Mutating a nanobody against an Actinotignum HNH endonuclease family protein

The starting design was a 112-residue nanobody (VHH) set against a mostly helical patch of an HNH endonuclease family protein from Actinotignum. The target sequence may represent just one domain. All structures and all changes in binding here came from computation, not from experiment.

Target sequence: MLRRDLAGVTFWSGKSTPPGCVVATGTLRDPYSGTEISFDRARAPEAVTIDHVVALYDAWRAGAQDWDADTRAQFATDPLNLLAVSGAANKEKGHATAAQWLPDNPAFVCEYAARQVAVKRAYGLRVDDDERHALHEVLSDCVR

Starting nanobody: EVQLVESGGGLVQAGGSLRLSCVASGINLEGNLTAWYRQPPGNERDWVATIVNDYTDYADSVKGRFTVSRDNAKNTLYLQMNSLEPEDTATYYCWDFLHDIWGQGTLVTVSS

Here is the predicted structure of the unmutated complex.
């Protein structure tokens, strides 16, 4: 995900790491806050984190506890549900549903809601009434 | 290599308490969804409790008696079991959701 989501990347060349697999540095335009963040794994690895867009606890309560191992493995690596974001924004989001938290970045809120719907549909996850209403409100204002 | 190791099991009288530990290596438990399961003799594994950061959830059969917690500095998951009943007799396993990794288990026997 870091290779996909960061610009100007350099890679970690550690002994046990295949070349080009571990991003050492880069620049993130944080989709959640809309700000630009310089990432340096050696100095501040937590400044950028990989978020599960549908949070793990949300998924667990919505049906993921009943998944088989193949479904869990697919979810774990699904790029639709993985996004490089600021550590600060990810901490604020926590495990909130779209009814409880939305990105501050107005340029990303439609994509966020679309990802929430797509992941929950693809994995058969439950959406409660408040969450459904919040997602519908966001998406009804989206151009696409 | 990712590894989970449970300890703290043993023999206890009904009404007693035990605290189980699960030490993780190769993964950082902070931010991960982890859980306790138990397997009674001759039965399937049953879910007991789940923790991810500040969020916890429990099976109805253990609510109010068991508490799951985590010490991030020690990379260790705990299960505090109070008011134990003979029906709690089982091998207890810790489990990591995303990696699908199980520990070896620790046996808890509750005598009447």
């Amino acid at each position: 995900m870091l290779r996909r989501d960061l610009a100007g990347v350099t890679f970690w060349s550690g002994k046990s790491t295949p070349p080009g697999c571990v991003v050492a540095t880069g620049t993130l335009r944080d989709p959640y806050s809309g700000t630009e963040i310089s990432f340096d794994r050696a100095r501040a690895p937590e400044a950028v984190t990989i978020d599960h867009v549908v949070a793990l606890y949300d998924a667990w309560r919505a049906g993921a506890q009943d998944w088989d191992a193949d479904t869990r493995a697919q979810f774990a690596t699904d790029p639709l549900n993985l996004l490089a974001v600021s550590g600060a924004a990810n901490k604020e989001k926590g495990h909130a549903t779209a009814a409880q938290w939305l990105p501050d970045n107005p340029a990303f809120v439609c994509e966020y809601a679309a990802r929430q719907v797509a992941v929950k549909r693809a994995y058969g996850l439950r959406v409660d009434d408040d969450e459904r209403h919040a997602l519908h409100e966001v998406l009804s204002d989206c151009v696409r | 290599e990712v590894q989970l190791v449970e300890s703290g099991g043993g023999l206890v009288q009904a009404g007693g308490s035990l605290r189980l530990s699960c030490v993780a290596s190769g993964i950082n438990l902070e931010g991960n969804l982890t859980a306790w399961y138990r397997q009674p003799p001759g039965n399937e594994r049953d879910w007991v409790a789940t923790i991810v950061n500040d969020y916890t959830d429990y099976a109805d059969s253990v609510k109010g008696r068991f508490t799951v917690s985590r010490d991030n500095a020690k990379n260790t998951l705990y299960l505090q079991m109070n008011s134990l009943e003979p029906e709690d007799t089982a091998t207890y396993y810790c489990w990591d959701f995303l990696h699908d990794i199980w520990g070896q288990g620790t046996l808890v026997t509750v005598s009447s």

Numbering runs sequentially along each chain, not by an antibody scheme. The target's Trp60 lay among the nanobody's Leu33 (CDR1), Trp47 (framework), Thr50 (CDR2), and Trp95 and Phe97 (CDR3). On one side, Val52 and Tyr55 of CDR2 rested against the target's Tyr57 and His95. On the other, CDR3 reached the target's Arg72 and Ala76, with its Asp100 forming a salt bridge to the arginine. Each candidate was made from the running best and compared with it. Mutated positions always belong to the nanobody.

1. Phe97 to Tyr, in CDR3, gave a much poorer predicted binder. The phenylalanine had nestled against the target's Trp60, Ala64, Trp67 and Arg72, whereas the mutant could not be placed reliably. Tyrosine adds only a hydroxyl, which suggests that this largely nonpolar site lacked either room or a hydrogen-bond partner for it.

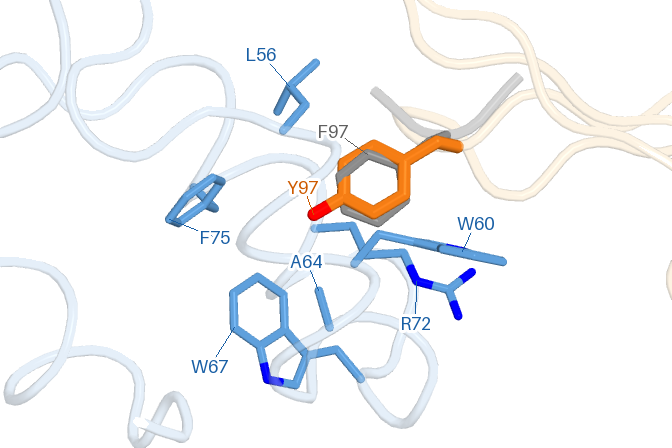
Phe97 to Tyr near the target's Trp60, Ala64, Trp67 and Arg72, with the old side chain in gray, the new one in orange and target residues in blue. In every panel, a dashed line is a polar contact in that particular model; the description keeps to bonds found in a majority of the models.

2. Asn53 to His, in CDR2, made the nanobody a far poorer predicted binder. The asparagine had only grazed the target's His95, and the candidate had no dependable pose. So light a contact did not explain so large a loss.

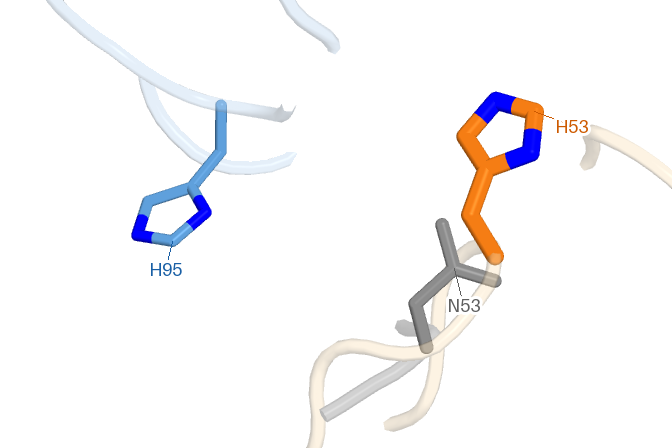
Asn53 to His beside the target's His95.

3. With Thr50 changed to Leu in CDR2, the candidate was a poorer predicted binder. Leucine kept the contact with the target's Trp60 and also reached its Tyr57, to which the nanobody's Asp57 now made a hydrogen bond. However, the nanobody's Val52 lost the target's His95. The larger side chain may have nudged CDR2 out of position, and it gave up threonine's hydroxyl.

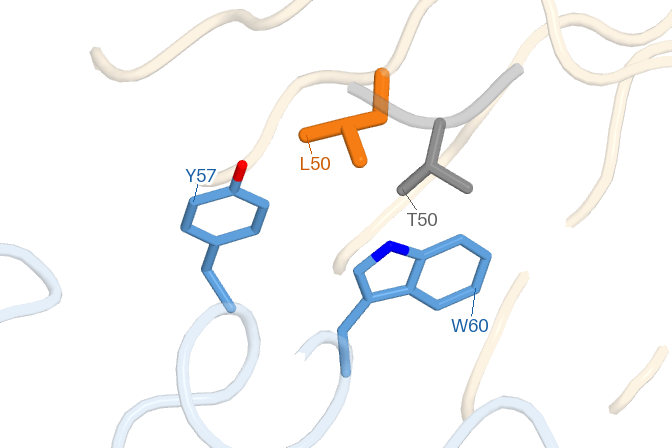
Thr50 to Leu with the target's Tyr57 and Trp60.

4. Leu98 to Phe and Asp100 to Val, both in CDR3, produced a much poorer predicted binder with no trustworthy pose. Leu98 had lain against the target's Leu56 and Ala76, and Asp100 had paired with its Arg72. The ring could have crowded the helical surface, and valine cannot form a salt bridge, but the two effects could not be separated.

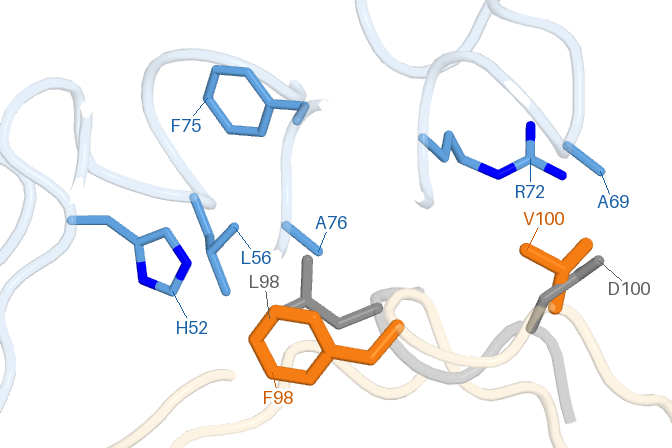
Leu98 to Phe and Asp100 to Val near the target's Leu56, Arg72, Phe75 and Ala76.

5. Phe97 to Val left a far poorer predicted binder, whose position on the target was uncertain. Valine is nonpolar but probably too short to span the target's Trp60, Ala64, Trp67 and Arg72 as the ring had. Taken with the tyrosine result, this pointed to a site that selected for shape as well as hydrophobicity.

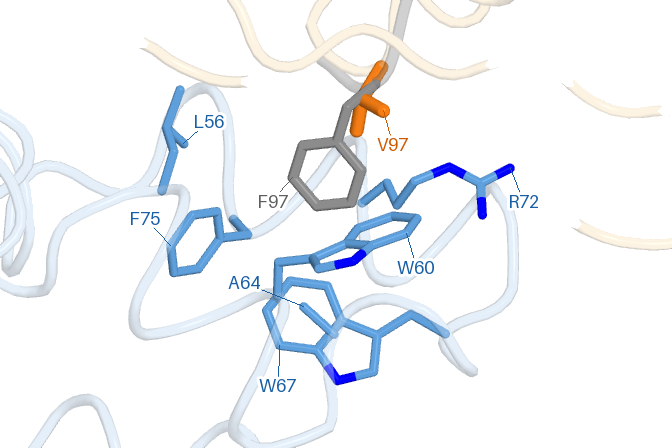
Phe97 to Val, overlaid on the earlier design's pose, among the target's Trp60, Ala64, Trp67 and Arg72.

6. Phe97 to Trp together with Asp100 to Thr yielded a poorer predicted binder. The indole kept the target's Trp60, Ala64 and Arg72, added Leu56 and Phe75, and hydrogen-bonded to the Arg72 backbone, but it lost Trp67. Thr100 lay against the target's Ala73 instead of forming the salt bridge. The nanobody's Leu33 gained the target's Tyr57, while its Leu98 lost the target's Ala76. The larger ring seemed to fit with some rearrangement, though either mutation could have caused the decline.

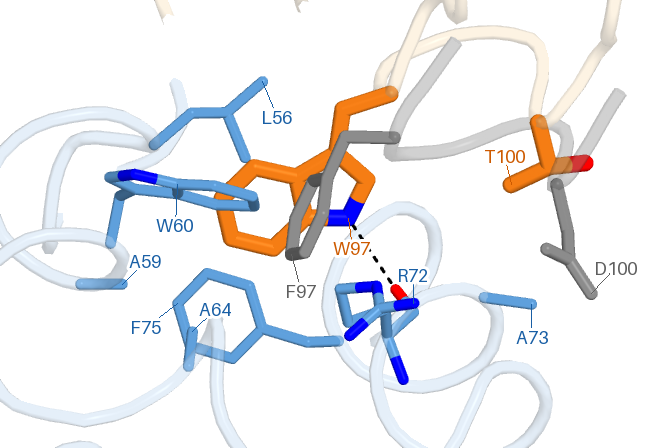
Phe97 to Trp and Asp100 to Thr with the target's Leu56, Trp60, Ala64, Arg72, Ala73 and Phe75.

7. Changing Leu98 to Ser made for a poorer predicted binder, and no reliable pose emerged. Leucine had covered the target's Leu56 and Ala76. A small polar side chain would presumably have left that hydrophobic surface exposed.

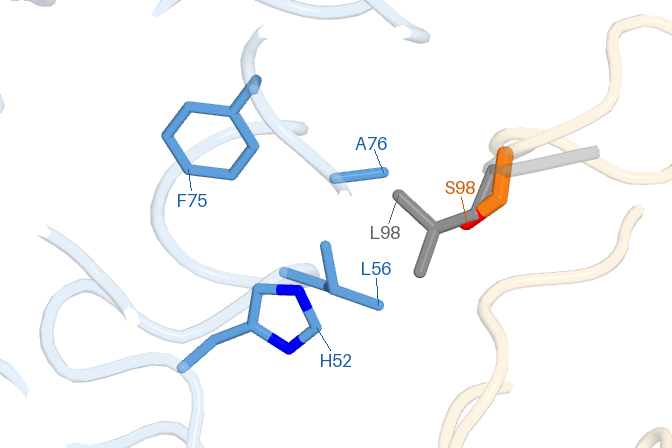
Leu98 to Ser near the target's His52, Leu56, Phe75 and Ala76.

8. Asp57 to Phe in CDR2, combined with Phe97 to Trp, gave a much poorer predicted binder that could not be docked with confidence. Asp57 had sat at the fringe of the target's Tyr57 and Trp60, while Phe97 had filled the site by its Trp67. Trp97 had allowed a pose in candidate 6, which cast suspicion on Phe57, but the differing partner mutations left this unproven.

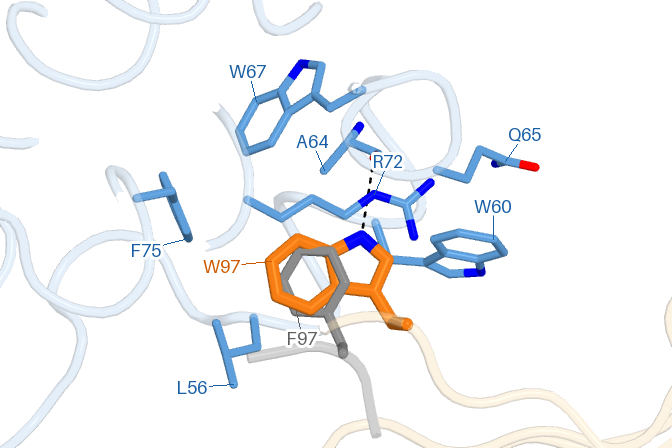
Phe97 to Trp among the target's Leu56, Trp60, Ala64, Trp67, Arg72 and Phe75.

9. The Leu98 to Val candidate was a poorer predicted binder. Valine still met the target's Ala76 but no longer reached its Leu56, and the nanobody's Val52 lost the target's His95. As with serine, the likely shortcoming was too little nonpolar reach toward Leu56.

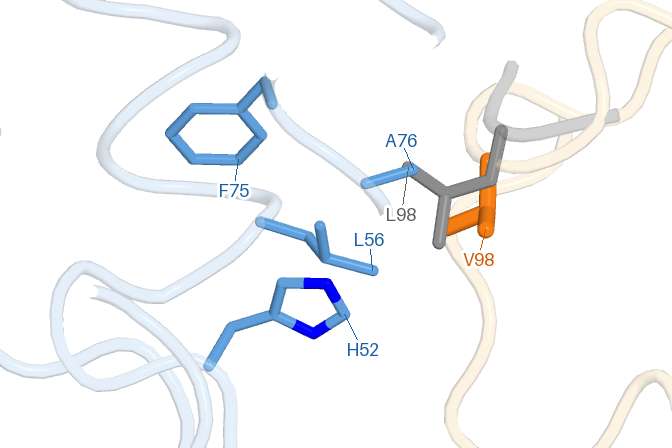
Leu98 to Val near the target's His52, Leu56, Phe75 and Ala76.

10. Val52 to Ala, in CDR2, gave a better predicted binder and became the running best. Alanine kept valine's contacts with the target's Tyr57 and His95, and across the interface the nanobody's Leu98 gained the target's His52. A single methyl group was apparently enough against these rings, and shedding bulk may have let the nanobody settle more closely.

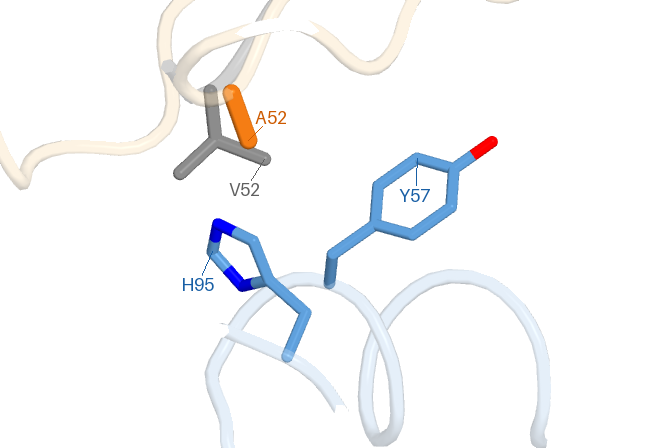
Val52 to Ala with the target's Tyr57 and His95.

11. Gly31 to Glu, in CDR1, resulted in a roughly equal predicted binder and was not kept. Glycine had brushed the target's Leu56, and glutamate brushed both Leu56 and Thr49 there. The position seemed peripheral enough to accept a charge without profiting from it.

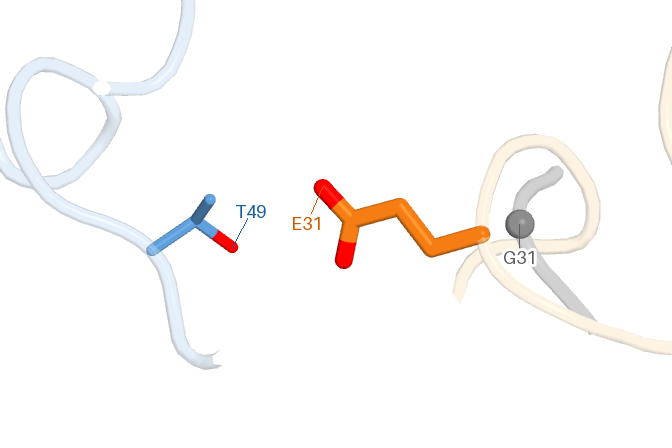
Gly31 to Glu near the target's Thr49.

12. Asp100 to Ser made a better predicted binder, which took over as the running best with Ala52 retained. The salt bridge to the target's Arg72 gave way to a faint contact, so the contacts alone did not explain the gain. An exposed salt bridge can repay little of the cost of stripping water from its charges, and a small neutral residue may have suited the loop better. The result also suggested that losing the charge was not in itself what hurt candidates 4 and 6.

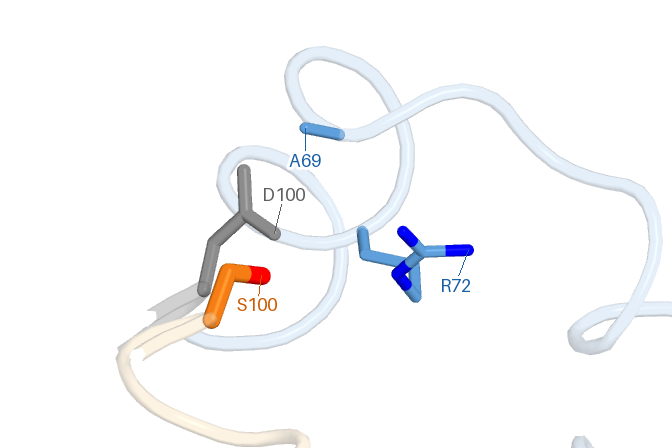
Asp100 to Ser near the target's Ala69 and Arg72.

13. Leu33 to Tyr, in CDR1, led to a far poorer predicted binder with an unresolved pose. In the running best, leucine had fitted against the target's Leu56, Tyr57 and Trp60. A longer, rigid ring with a polar tip was probably too much for this central hydrophobic spot.

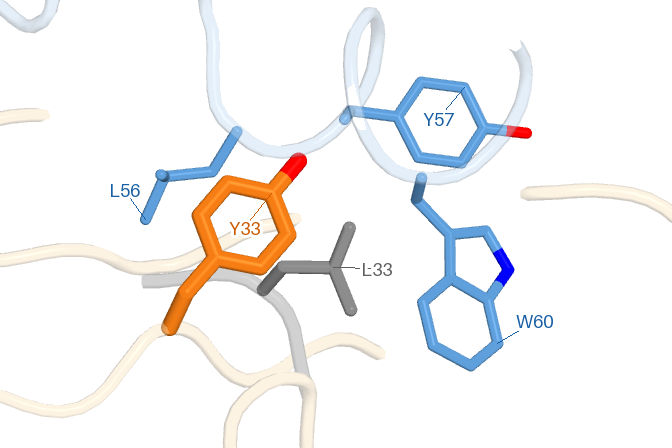
Leu33 to Tyr with the target's Leu56, Tyr57 and Trp60.

14. Tyr55 to Arg in CDR2 and Ser100 to Gly in CDR3 together gave a better predicted binder, and both were carried into the running best. Arginine lay against the target's Tyr57 and His95 as tyrosine had, a setting that can suit its long chain and flat, charged tip. Glycine, like serine, made only slight contact with the target's Arg72. The backbones of the nanobody's Phe97 and Leu98 gained hydrogen bonds to that arginine, although Leu98 lost the target's Ala76. Glycine's flexibility may have helped CDR3 present its backbone, but neither mutation was tested alone.

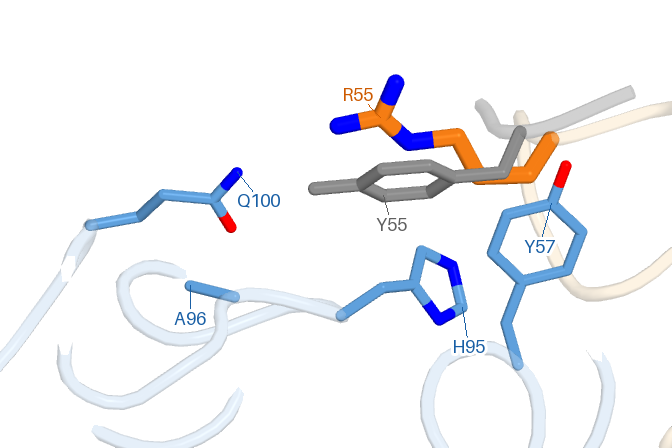
Tyr55 to Arg with the target's Tyr57, His95, Ala96 and Gln100.

15. Gly31 to Glu paired with Asn32 to Ser, both in CDR1, produced a much poorer predicted binder that lacked a credible pose. Both original residues had only skimmed the target's Leu56. Glu31 had been neutral in an earlier background, so Ser32 or the combination was the likelier cause, perhaps by altering the loop that carries the nanobody's Leu33.

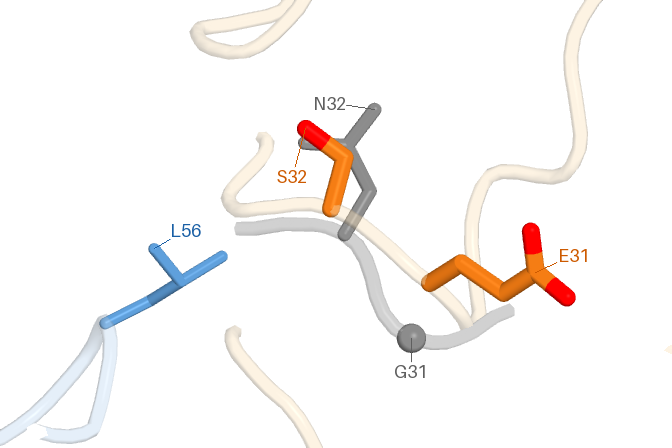
Gly31 to Glu and Asn32 to Ser, overlaid on the earlier design's pose, near the target's Leu56.

16. After Thr56 was mutated to Tyr in CDR2, the nanobody was a poorer predicted binder. Both side chains had only marginal contact with the target's Tyr57. The ring thus added no real packing, and the contacts did not account for the decline.

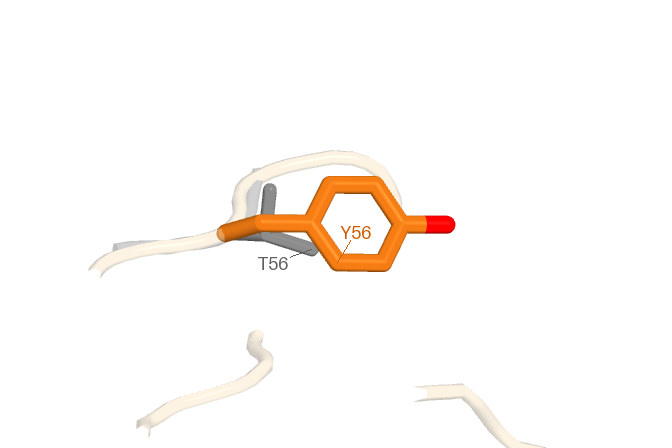
Thr56 to Tyr, with no target residue close enough to be drawn.

17. Thr56 to Lys with Asp57 to Leu gave a far poorer predicted binder, for which no pose could be trusted. Thr56 had been at the margin of the target's Tyr57, and Asp57 at the margin of its Tyr57 and Arg61. Removing an acid and adding a base near that arginine may have been electrostatically unfavorable, though neither mutation was isolated.

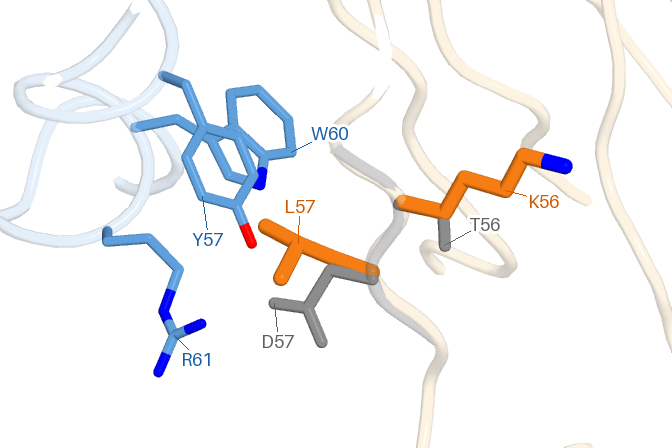
Thr56 to Lys and Asp57 to Leu, overlaid on the earlier design's pose, near the target's Tyr57, Trp60 and Arg61.

The best design overall was candidate 14, which differed from the start by Val52 to Ala, Tyr55 to Arg and Asp100 to Gly. It was a far better predicted binder than the starting nanobody, and its interface was modelled with confidence.

Final nanobody: EVQLVESGGGLVQAGGSLRLSCVASGINLEGNLTAWYRQPPGNERDWVATIANDRTDYADSVKGRFTVSRDNAKNTLYLQMNSLEPEDTATYYCWDFLHGIWGQGTLVTVSS

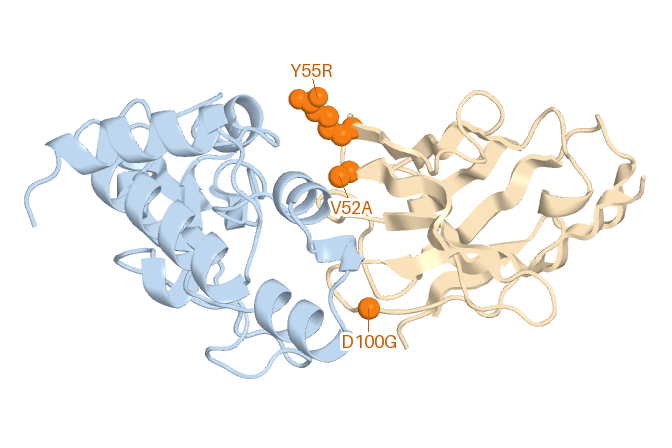
The whole final complex, with the target in pale blue, the nanobody in pale orange and the side chains that differ from the start as orange spheres.

The predictions favored a closely fitted hydrophobic core over the target's Leu56 and Trp60. In the final model, the nanobody's Leu33, Trp47, Thr50 and Trp95 surrounded Trp60, and Thr50 also hydrogen-bonded to it. Trp47 and Trp95 were never varied. In CDR3, position 97 did best as phenylalanine, which met the target's Leu56, Ala64, Trp67, Arg72 and Phe75, and position 98 did best as leucine, long enough to reach Leu56.

Around that core, the predictions favored small residues and backbone hydrogen bonds. The nanobody's Ala52 rested on the target's Tyr57 and bonded through its backbone to the target's His95, with Arg55 lying against both rings. Serine or glycine at position 100 was preferred to the salt-bridging aspartate, and in the final model the target's Arg72 was held by the CDR3 backbone instead.

The predictions argued against extra bulk at nanobody positions 33 and 50, tyrosine or valine at 97, and shorter side chains at 98. They also favored leaving Asn32, Asn53, Thr56 and Asp57 alone. These made only light contact, yet every candidate that changed one was a poorer predicted binder, although Asn32 and Asp57 were only changed alongside other mutations.